Side-chain swaps in an antibody against a polyketide cyclase/dehydrase

The target is a bacterial polyketide cyclase/dehydrase: MSKVSMSTRIDASANQVWKVLSDFNGIPVFVDAFEKSTMEGLGVGAVRSLTLKSGGPPIVEKLERIDELAKTLSYSIVTSPLPLKDYFSTVEVIDLGSGQCEVKWYSTFEPKDVPEAEAVKIVEGVYTGGFEGLKKLFGAKLLK

The starting antibody Fv, numbered sequentially along each chain, is: VH: QVQLLESGAVLARPGTSVKISCKASGFTLTKRVMHWVKQRPGQGLEWIGGNDAGDGETMYDPKFQGRVTITADTSTSTVFMELSSLRSEDTAVYYCARRQAISLDYWGQGTLVTVSS VL: DIQMTQSPSSLSASVGDRVTITCKASQDIRKLLSWYQQKPEKAPKSLIYYADALEDGVPSRFSGSGSGTDYTLTISSLQPEDFATYYCLQPGWDTLTFGGGTKVEIK

The two are predicted to dock like this:
């Protein structure tokens, strides 16, 4: 079982950051690798289909858990071109007070036809890109 | 607590320049983008430009034809907007505002600039 | 450049009425839209961010909705203090763009 766990600080309130993160179909707003998302269903059990800017088959993911009080959301991959299987991921927002929060993003998975180190790098790259997108969104940079 | 305090009202002649200020308190200026917004009497809100004091990036609405200059002084936590070659249609209230995420969460009280011949 | 079309430009309403104001973007803005209230001689006040999230202290009679290109601000039961001009703002795609405004007047 391979694992990735990463975190970052965001200079915005936990409520503001959670509002964006809890919008399951809204992930392209802070993950630049995605062109668009379409979703079937609402709440737990909803399935999003993520179109990559690079092209190719979409990443299809299912919402497995959402807890508004704990500010946690978990999801799994249904189908994906990524070399991963049994992917299960959780995003958590922790209130740090003083208009700041911490975002934790962690997962378990198995490599699919690649070395573990390569699979880990891919997942870490996705989380790094997502954190940079959140910092840009909440850091108030002008978007291009 | 966040506060944006703008400089006082200005009476100016056409063809001259005005420089107005926005003093920020309650946050670190280099961690936020500051914007300037124009409102002519009885009209809507119009974005002028923005400045990121942290990296020096500035962006302007093309409608101002290079007549506007937005600067920041981080040592005094102050943002400035200078508007040159003033015209009668520049008579307006000018607001500074702080960007927080995807909104302008705090606004200055506005600076009335009156351009009269 | 993203264009924001806000409608209506003005409306007359009575206390207790349901008021609906719309903004339409020229392209998908992914819920990157905020709503502002401005009373005469005052700075605008932020009401809603991310299309439907209320700012702290904003009464629950205000709500936002929408996705893609079409967004709506609703006041479920208009109060005397709600007579104002309302603006949407699209921040951060290419430039910041305000809608033209909707003046809500007493009937």
């Amino acid at each position: 079982m391979s694992k990735v766990s990463m975190s970052t600080r965001i200079d915005a309130s936990a409520n503001q950051v959670w509002k964006v993160l809890s919008d399951f179909n809204g992930i392209p707003v802070f993950v630049d690798a995605f062109e668009k998302s379409t979703m079937e269903g609402l709440g737990v059990g909803a399935v999003r289909s993520l179109t990559l800017k690079s092209g190719g088959p979409p990443i299809v993911e299912k919402l497995e858990r959402i807890d508004e009080l704990a500010k946690t959301l978990s999801y799994s991959i249904v189908t994906s071109p990524l070399p991963l299987k049994d992917y299960f991921s959780t995003v958590e927002v922790i209130d740090l007070g003083s208009g700041q929060c911490e975002v934790k993003w962690y997962s378990t998975f198995e490599p699919k036809d690649v070395p573990e180190a390569e699979a880990v790098k891919i997942v870490e790259g996705v989380y790094t890109g997502g954190f940079e997108g959140l910092k840009k969104l909440f850091g108030a940079k002008l978007l291009k | 607590q966040v506060q944006l305090l703008e400089s006082g009202a200005v009476l100016a002649r056409p063809g001259t320049s005005v420089k107005i200020s926005c003093k920020a308190s309650g946050f670190t200026l280099t961690k936020r983008v500051m914007h300037w917004v124009k409102q002519r009497p009885g009209q809507g809100l119009e974005w002028i430009g923005g400045n990121d004091a942290g990296d020096g990036e500035t962006m302007y609405d093309p409608k101002f034809q290079g007549r506007v200059t937005i600067t920041a002084d981080t040592s005094t936590s102050t943002v400035f907007m200078e508007l040159s070659s003033l015209r009668s249609e520049d008579t307006a209230v000018y607001y500074c505002a702080r960007r927080q995420a995807i909104s302008l969460d705090y606004w200055g009280q506005g600076t009335l600039v009156t351009v009269s011949s | 450049d993203i264009q924001m079309t806000q409608s209506p430009s003005s409306l007359s309403a009575s206390v207790g009425d349901r008021v609906t104001i719309t903004c339409k973007a020229s392209q998908d803005i992914r819920k990157l839209l905020s709503w502002y209230q401005q009373k005469p001689e005052k700075a605008p006040k932020s009401l809603i961010y991310y299309a439907d999230a209320l700012e702290d202290g904003v009464p629950s009679r205000f709500s936002g909705s929408g996705s893609g290109t079409d967004y709506t601000l609703t006041i479920s039961s208009l109060q005397p203090e709600d007579f104002a001009t309302y603006y949407c703002l699209q921040p951060g795609w290419d430039t910041l763009t305000f809608g033209g405004g909707t003046k809500v007047e007493i009937k």

All structures and changes in binding here come from computation, not experiment.

The first trial is light G92→P in CDR-L3, where the glycine grazes target L143. Predicted binding is improved, and this design becomes the current lead. Proline also only grazes L143, and heavy D55 loses its salt bridge to target K141. The contacts do not explain the gain, though proline may stiffen the loop.

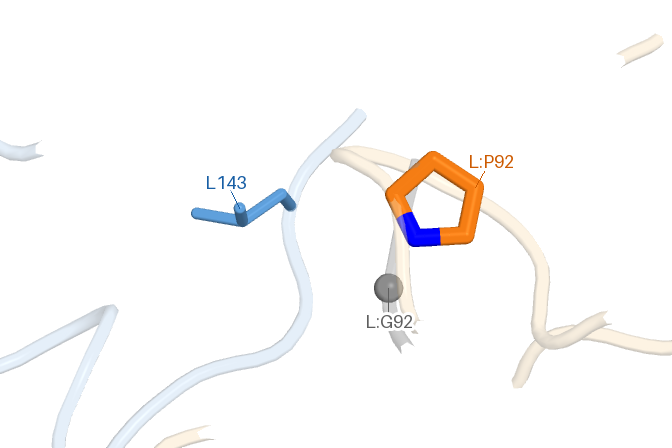
Light G92→P beside target L143, with the old side chain gray, the new one orange and target residues blue. Each close-up shows one of several predicted models, with close polar atoms joined by dashes; the discussion ignores those that don't recur across predictions.

Light Y50→H replaces a CDR-L2 tyrosine that rests against target K19, V20 and D23 and hydrogen-bonds to D23. Predicted affinity falls sharply. Histidine keeps K19 and D23 but loses V20 and the hydrogen bond, and light K31 loses its salt bridge to D23. The smaller, more polar ring probably covers this patch poorly.

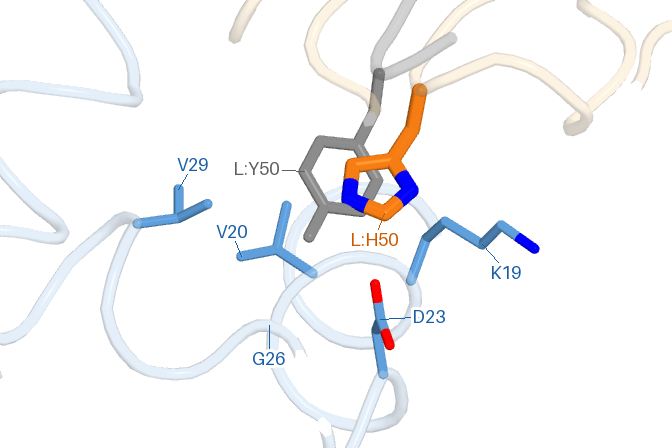
Light Y50→H near target K19, V20 and D23.

Light Y50→F removes just the hydroxyl that bonds to target D23. This is predicted to weaken binding, though less than histidine does. The ring keeps its packing, and new salt bridges from heavy D52 and D55 to target K141 do not compensate. Ring and hydroxyl both seem to contribute.

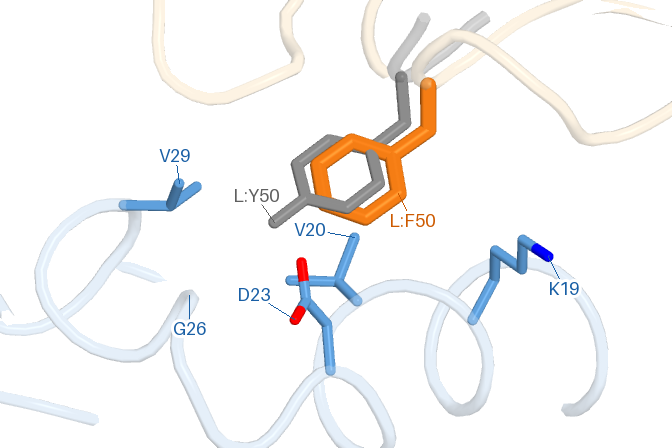
Light Y50→F near target K19, V20 and D23.

Heavy I102→W enlarges a CDR-H3 residue lying against target L137. Predicted binding is essentially unchanged, so isoleucine stays. Tryptophan also reaches target V20 and F138, but heavy R32 loses its hydrogen bond to target D11, and light D52 its salt bridge to target K19. Gains and losses may cancel.

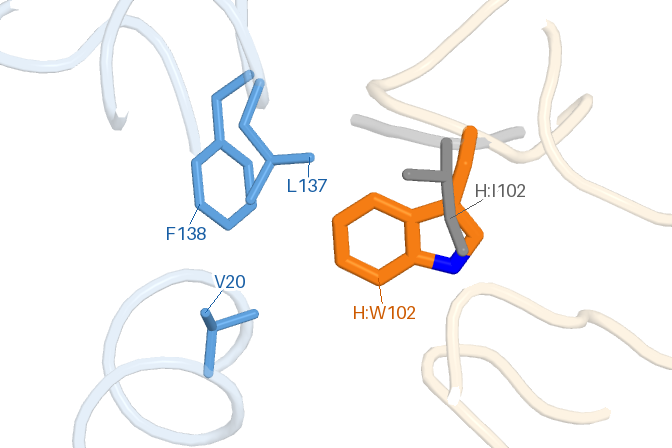
Heavy I102→W among target V20, L137 and F138.

Heavy R99→F, also in CDR-H3, replaces an arginine that hydrogen-bonds to the backbone of target K136 and lies against G139. Predicted affinity rises, and the swap joins the current lead. Phenylalanine keeps only the G139 contact, but heavy R32 now bonds to the target F138 backbone, heavy D55 regains target K141, and heavy M59 meets target L142. A flat, uncharged ring plausibly suits the exposed backbone of a glycine, especially in a lysine-rich stretch.

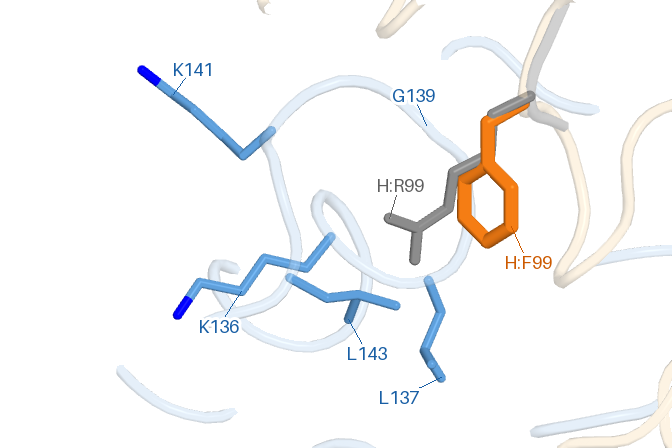
Heavy R99→F near target K136 and G139.

The next trial pairs heavy E57→Y in CDR-H2 with light K31→L in CDR-L1. The glutamate brushes target L142, and the lysine forms a salt bridge with target D23. Predicted binding is greatly reduced. Tyrosine packs against target L142 and K144, leucine hardly reaches D23, and heavy D55 and M59 lose their new contacts. The broken D23 bridge is a plausible cause, but the swaps cannot be separated here.

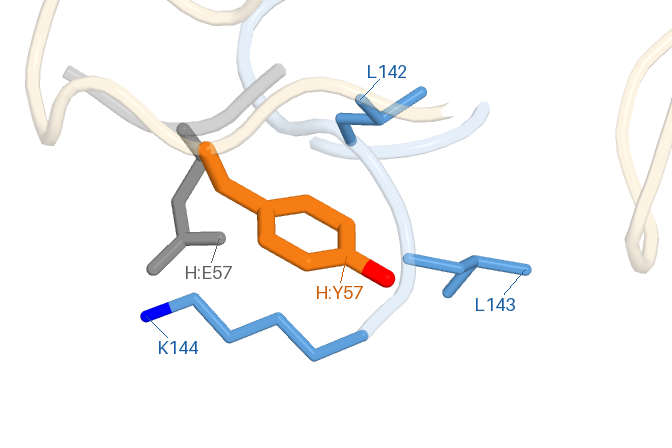
Heavy E57→Y near target L142 and K144.

Heavy D52→M comes with light W93→Q. The CDR-H2 aspartate sits against target L142, while the CDR-L3 tryptophan skims target L143 and K144. Predicted affinity holds steady, and neither swap is kept. Methionine lies against target A140, glutamine skims L143, and heavy D55 loses target K141. Both positions may be tolerant, or the effects may offset each other.

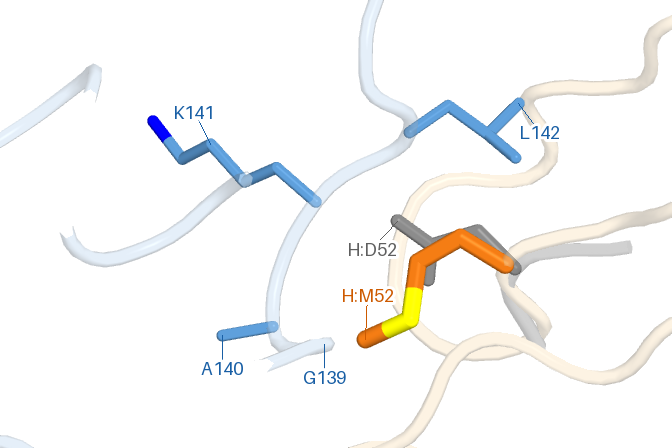
Heavy D52→M near target A140 and L142.

Heavy K31→S in CDR-H1 is combined with light Y50→N. The lysine lightly touches target D11, G139 and A140, and the tyrosine covers target K19, V20 and D23. The pair is predicted to weaken binding severely. No reliable pose emerges, so the new contacts are unknown. Earlier swaps make the lost tyrosine the likelier cause, without clearing the serine.

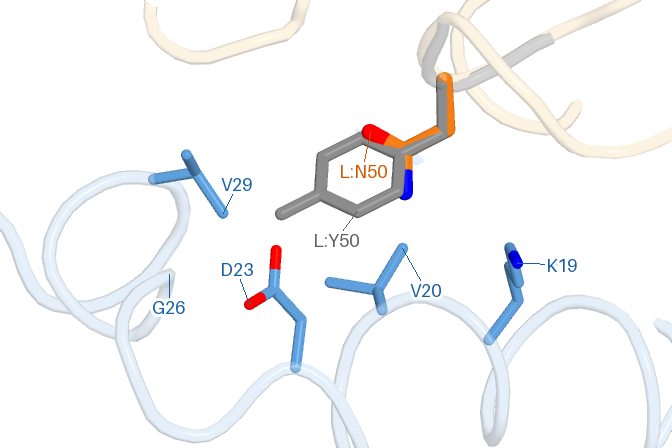
Light Y50→N, laid onto the earlier design's pose, near target K19, V20 and D23.

Light R30→K accompanies light P92→G, which restores the original glycine. The CDR-L1 arginine bonds to the backbone of target P28 and rests on V29, and the proline grazes target L143. Predicted binding is improved, and both swaps enter the current lead. Lysine packs against P28 and V29 and bonds to the target E35 backbone, while glycine still grazes L143. Light W93 gains target V29, and light D94 gains a backbone hydrogen bond with L143 and contact with target K144. The neighboring loops may settle better together, but neither swap can take sole credit.

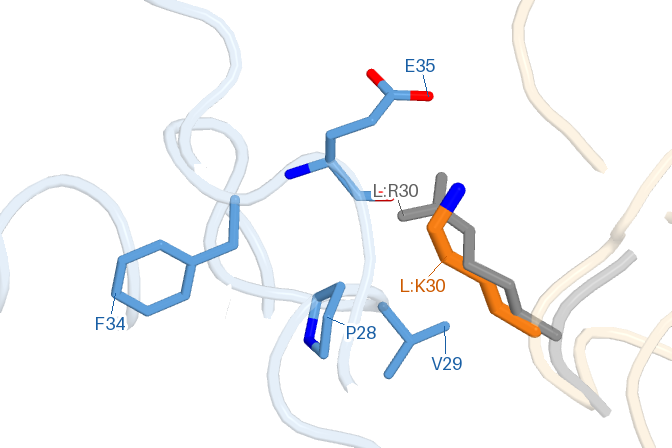
Light R30→K near target P28, V29 and E35.

Light K31→Y, made alone, replaces the lysine paired with target D23. Predicted affinity drops steeply. Tyrosine scarcely meets D23, light Y50 stops packing against it, and light W93 and D94 lose their new packing. Together with the earlier leucine, this suggests that the site needs a positive charge opposite the aspartate.

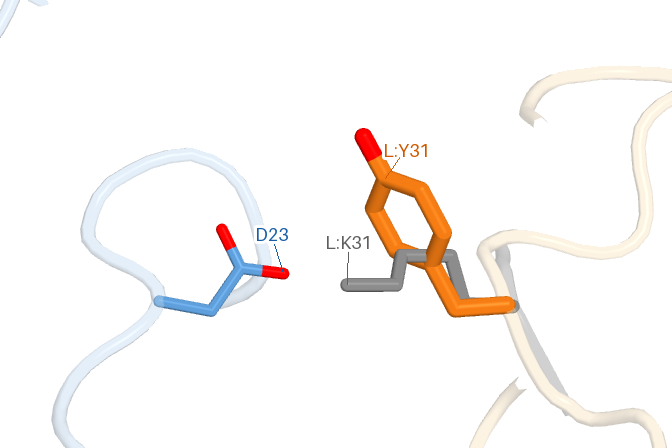
Light K31→Y beside target D23.

Heavy N51→Y changes a CDR-H2 residue in glancing contact with target L142. Predicted binding stays about level, and asparagine is retained. Tyrosine touches L142 just as lightly, so its added bulk apparently finds nothing to pack against.

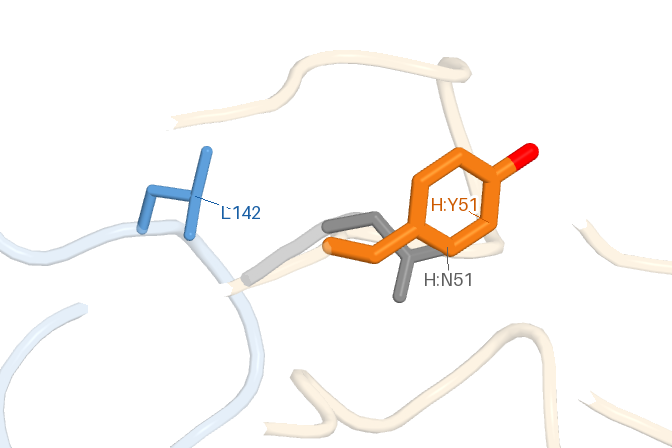
Heavy N51→Y beside target L142.

Heavy K31→L removes a lysine that, in the current lead, forms a salt bridge with target D11. Predicted binding is unchanged, and the swap is set aside. Leucine only brushes target D11, G139 and A140. Unlike the bridge from light K31, this one seems dispensable, perhaps because water competes for it.

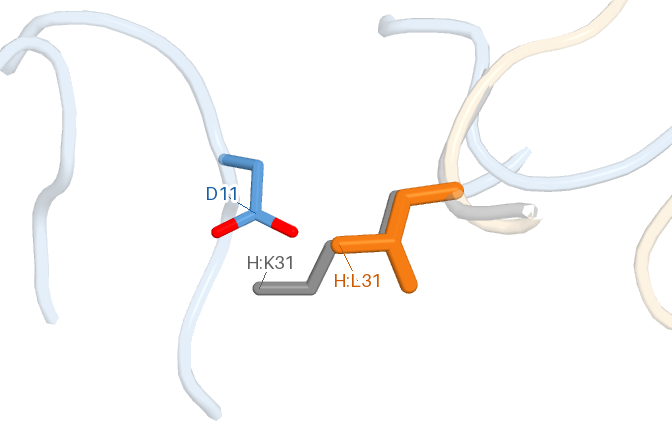
Heavy K31→L beside target D11.

Heavy I102→W is tried again, now that the isoleucine both packs against target L137 and shares a backbone hydrogen bond with it. This time predicted affinity falls a long way. Tryptophan still bonds to L137 and spreads over target V20, F138 and L143, but the pose shifts. Heavy R32 and V33 lose their hydrogen bonds to target F138 and G139. The large ring probably disturbs a fit that has tightened since its earlier trial.

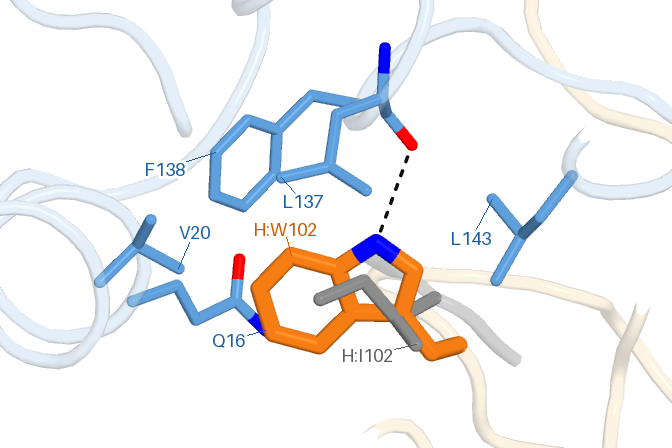
Heavy I102→W among target V20, L137, F138 and L143.

Heavy F99→G strips away the ring lying on target G139. Predicted binding is much reduced. Glycine makes no lasting target contact, and heavy R32 and V33 again lose their bonds to target F138 and G139. The ring likely supports these neighbors, although glycine could also loosen the loop.

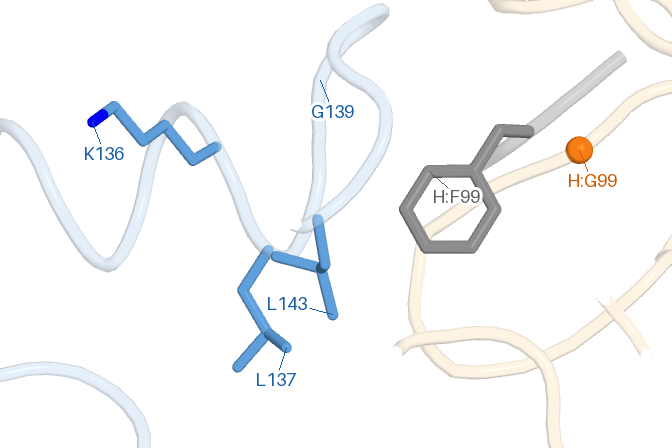
Heavy F99→G near target G139.

Heavy V33→I lengthens a CDR-H1 residue that shares a backbone hydrogen bond with target G139 and packs against G139, K141 and L142. Predicted affinity hardly moves, so valine remains. Isoleucine keeps those contacts and adds target A140, while heavy T58 and light D94 lose hydrogen bonds to target K144 and L143. Either branched side chain appears to fit.

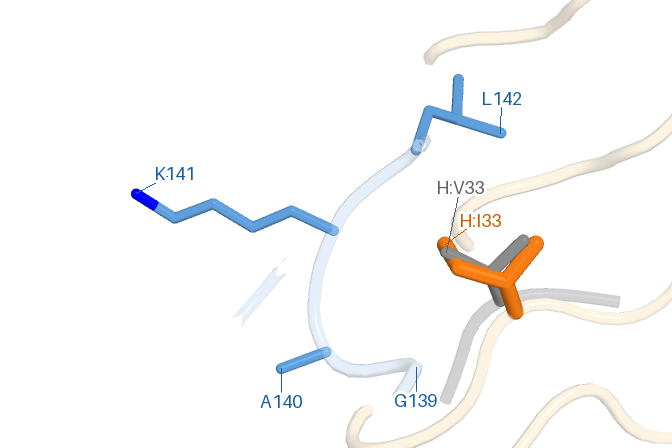
Heavy V33→I along target G139, A140, K141 and L142.

Heavy F99→S puts a small polar group in place of the ring on target G139. The swap is predicted to weaken binding greatly. Serine holds no stable target contact, heavy R32 loses its bond to target F138, and heavy V33 stops packing against G139. Since serine fares like glycine, missing bulk is a likelier explanation than flexibility alone.

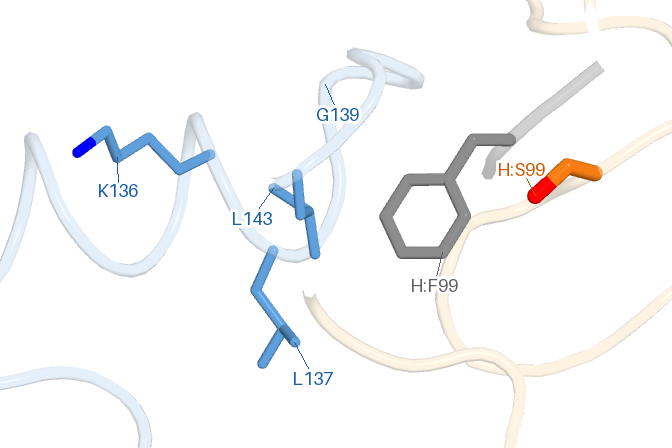
Heavy F99→S near target G139.

The best design overall differs from the start by heavy R99→F and light R30→K. Its predicted binding is greatly improved, and its interface is modelled with confidence.

Its sequence is: VH: QVQLLESGAVLARPGTSVKISCKASGFTLTKRVMHWVKQRPGQGLEWIGGNDAGDGETMYDPKFQGRVTITADTSTSTVFMELSSLRSEDTAVYYCARFQAISLDYWGQGTLVTVSS VL: DIQMTQSPSSLSASVGDRVTITCKASQDIKKLLSWYQQKPEKAPKSLIYYADALEDGVPSRFSGSGSGTDYTLTISSLQPEDFATYYCLQPGWDTLTFGGGTKVEIK

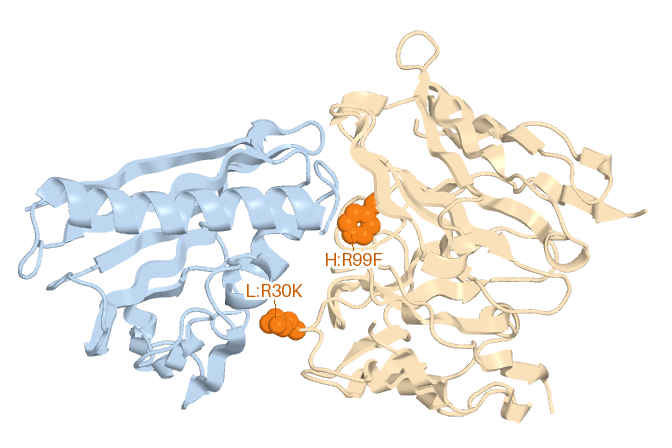
The final complex, with the target pale blue, the binder pale orange and side chains that differ from the start as orange spheres.

The predictions favor a binder that holds two patches of this target. Around target K19, V20 and D23, they favor tyrosine at light 50, for both ring and hydroxyl, and a positive lysine at light 31. Nearby, lysine at light 30 suits target P28, V29 and E35, though it is only tested alongside glycine at light 92.

Along target L137 to K144, they favor a large uncharged ring at heavy 99, a modest branched hydrophobic residue at heavy 33 and isoleucine at heavy 102. These appear to support hydrogen bonds to the target backbone, including those from heavy R32 and V33. Heavy 31 and 51 look tolerant, and salt bridges to target D11 or K141 seem optional.

The swaps predicted to cost most are those that disrupt the contacts with target D23, shrink heavy 99 or crowd heavy 102 once its neighbors fit closely. Extra packing is not favored when it displaces backbone hydrogen bonds.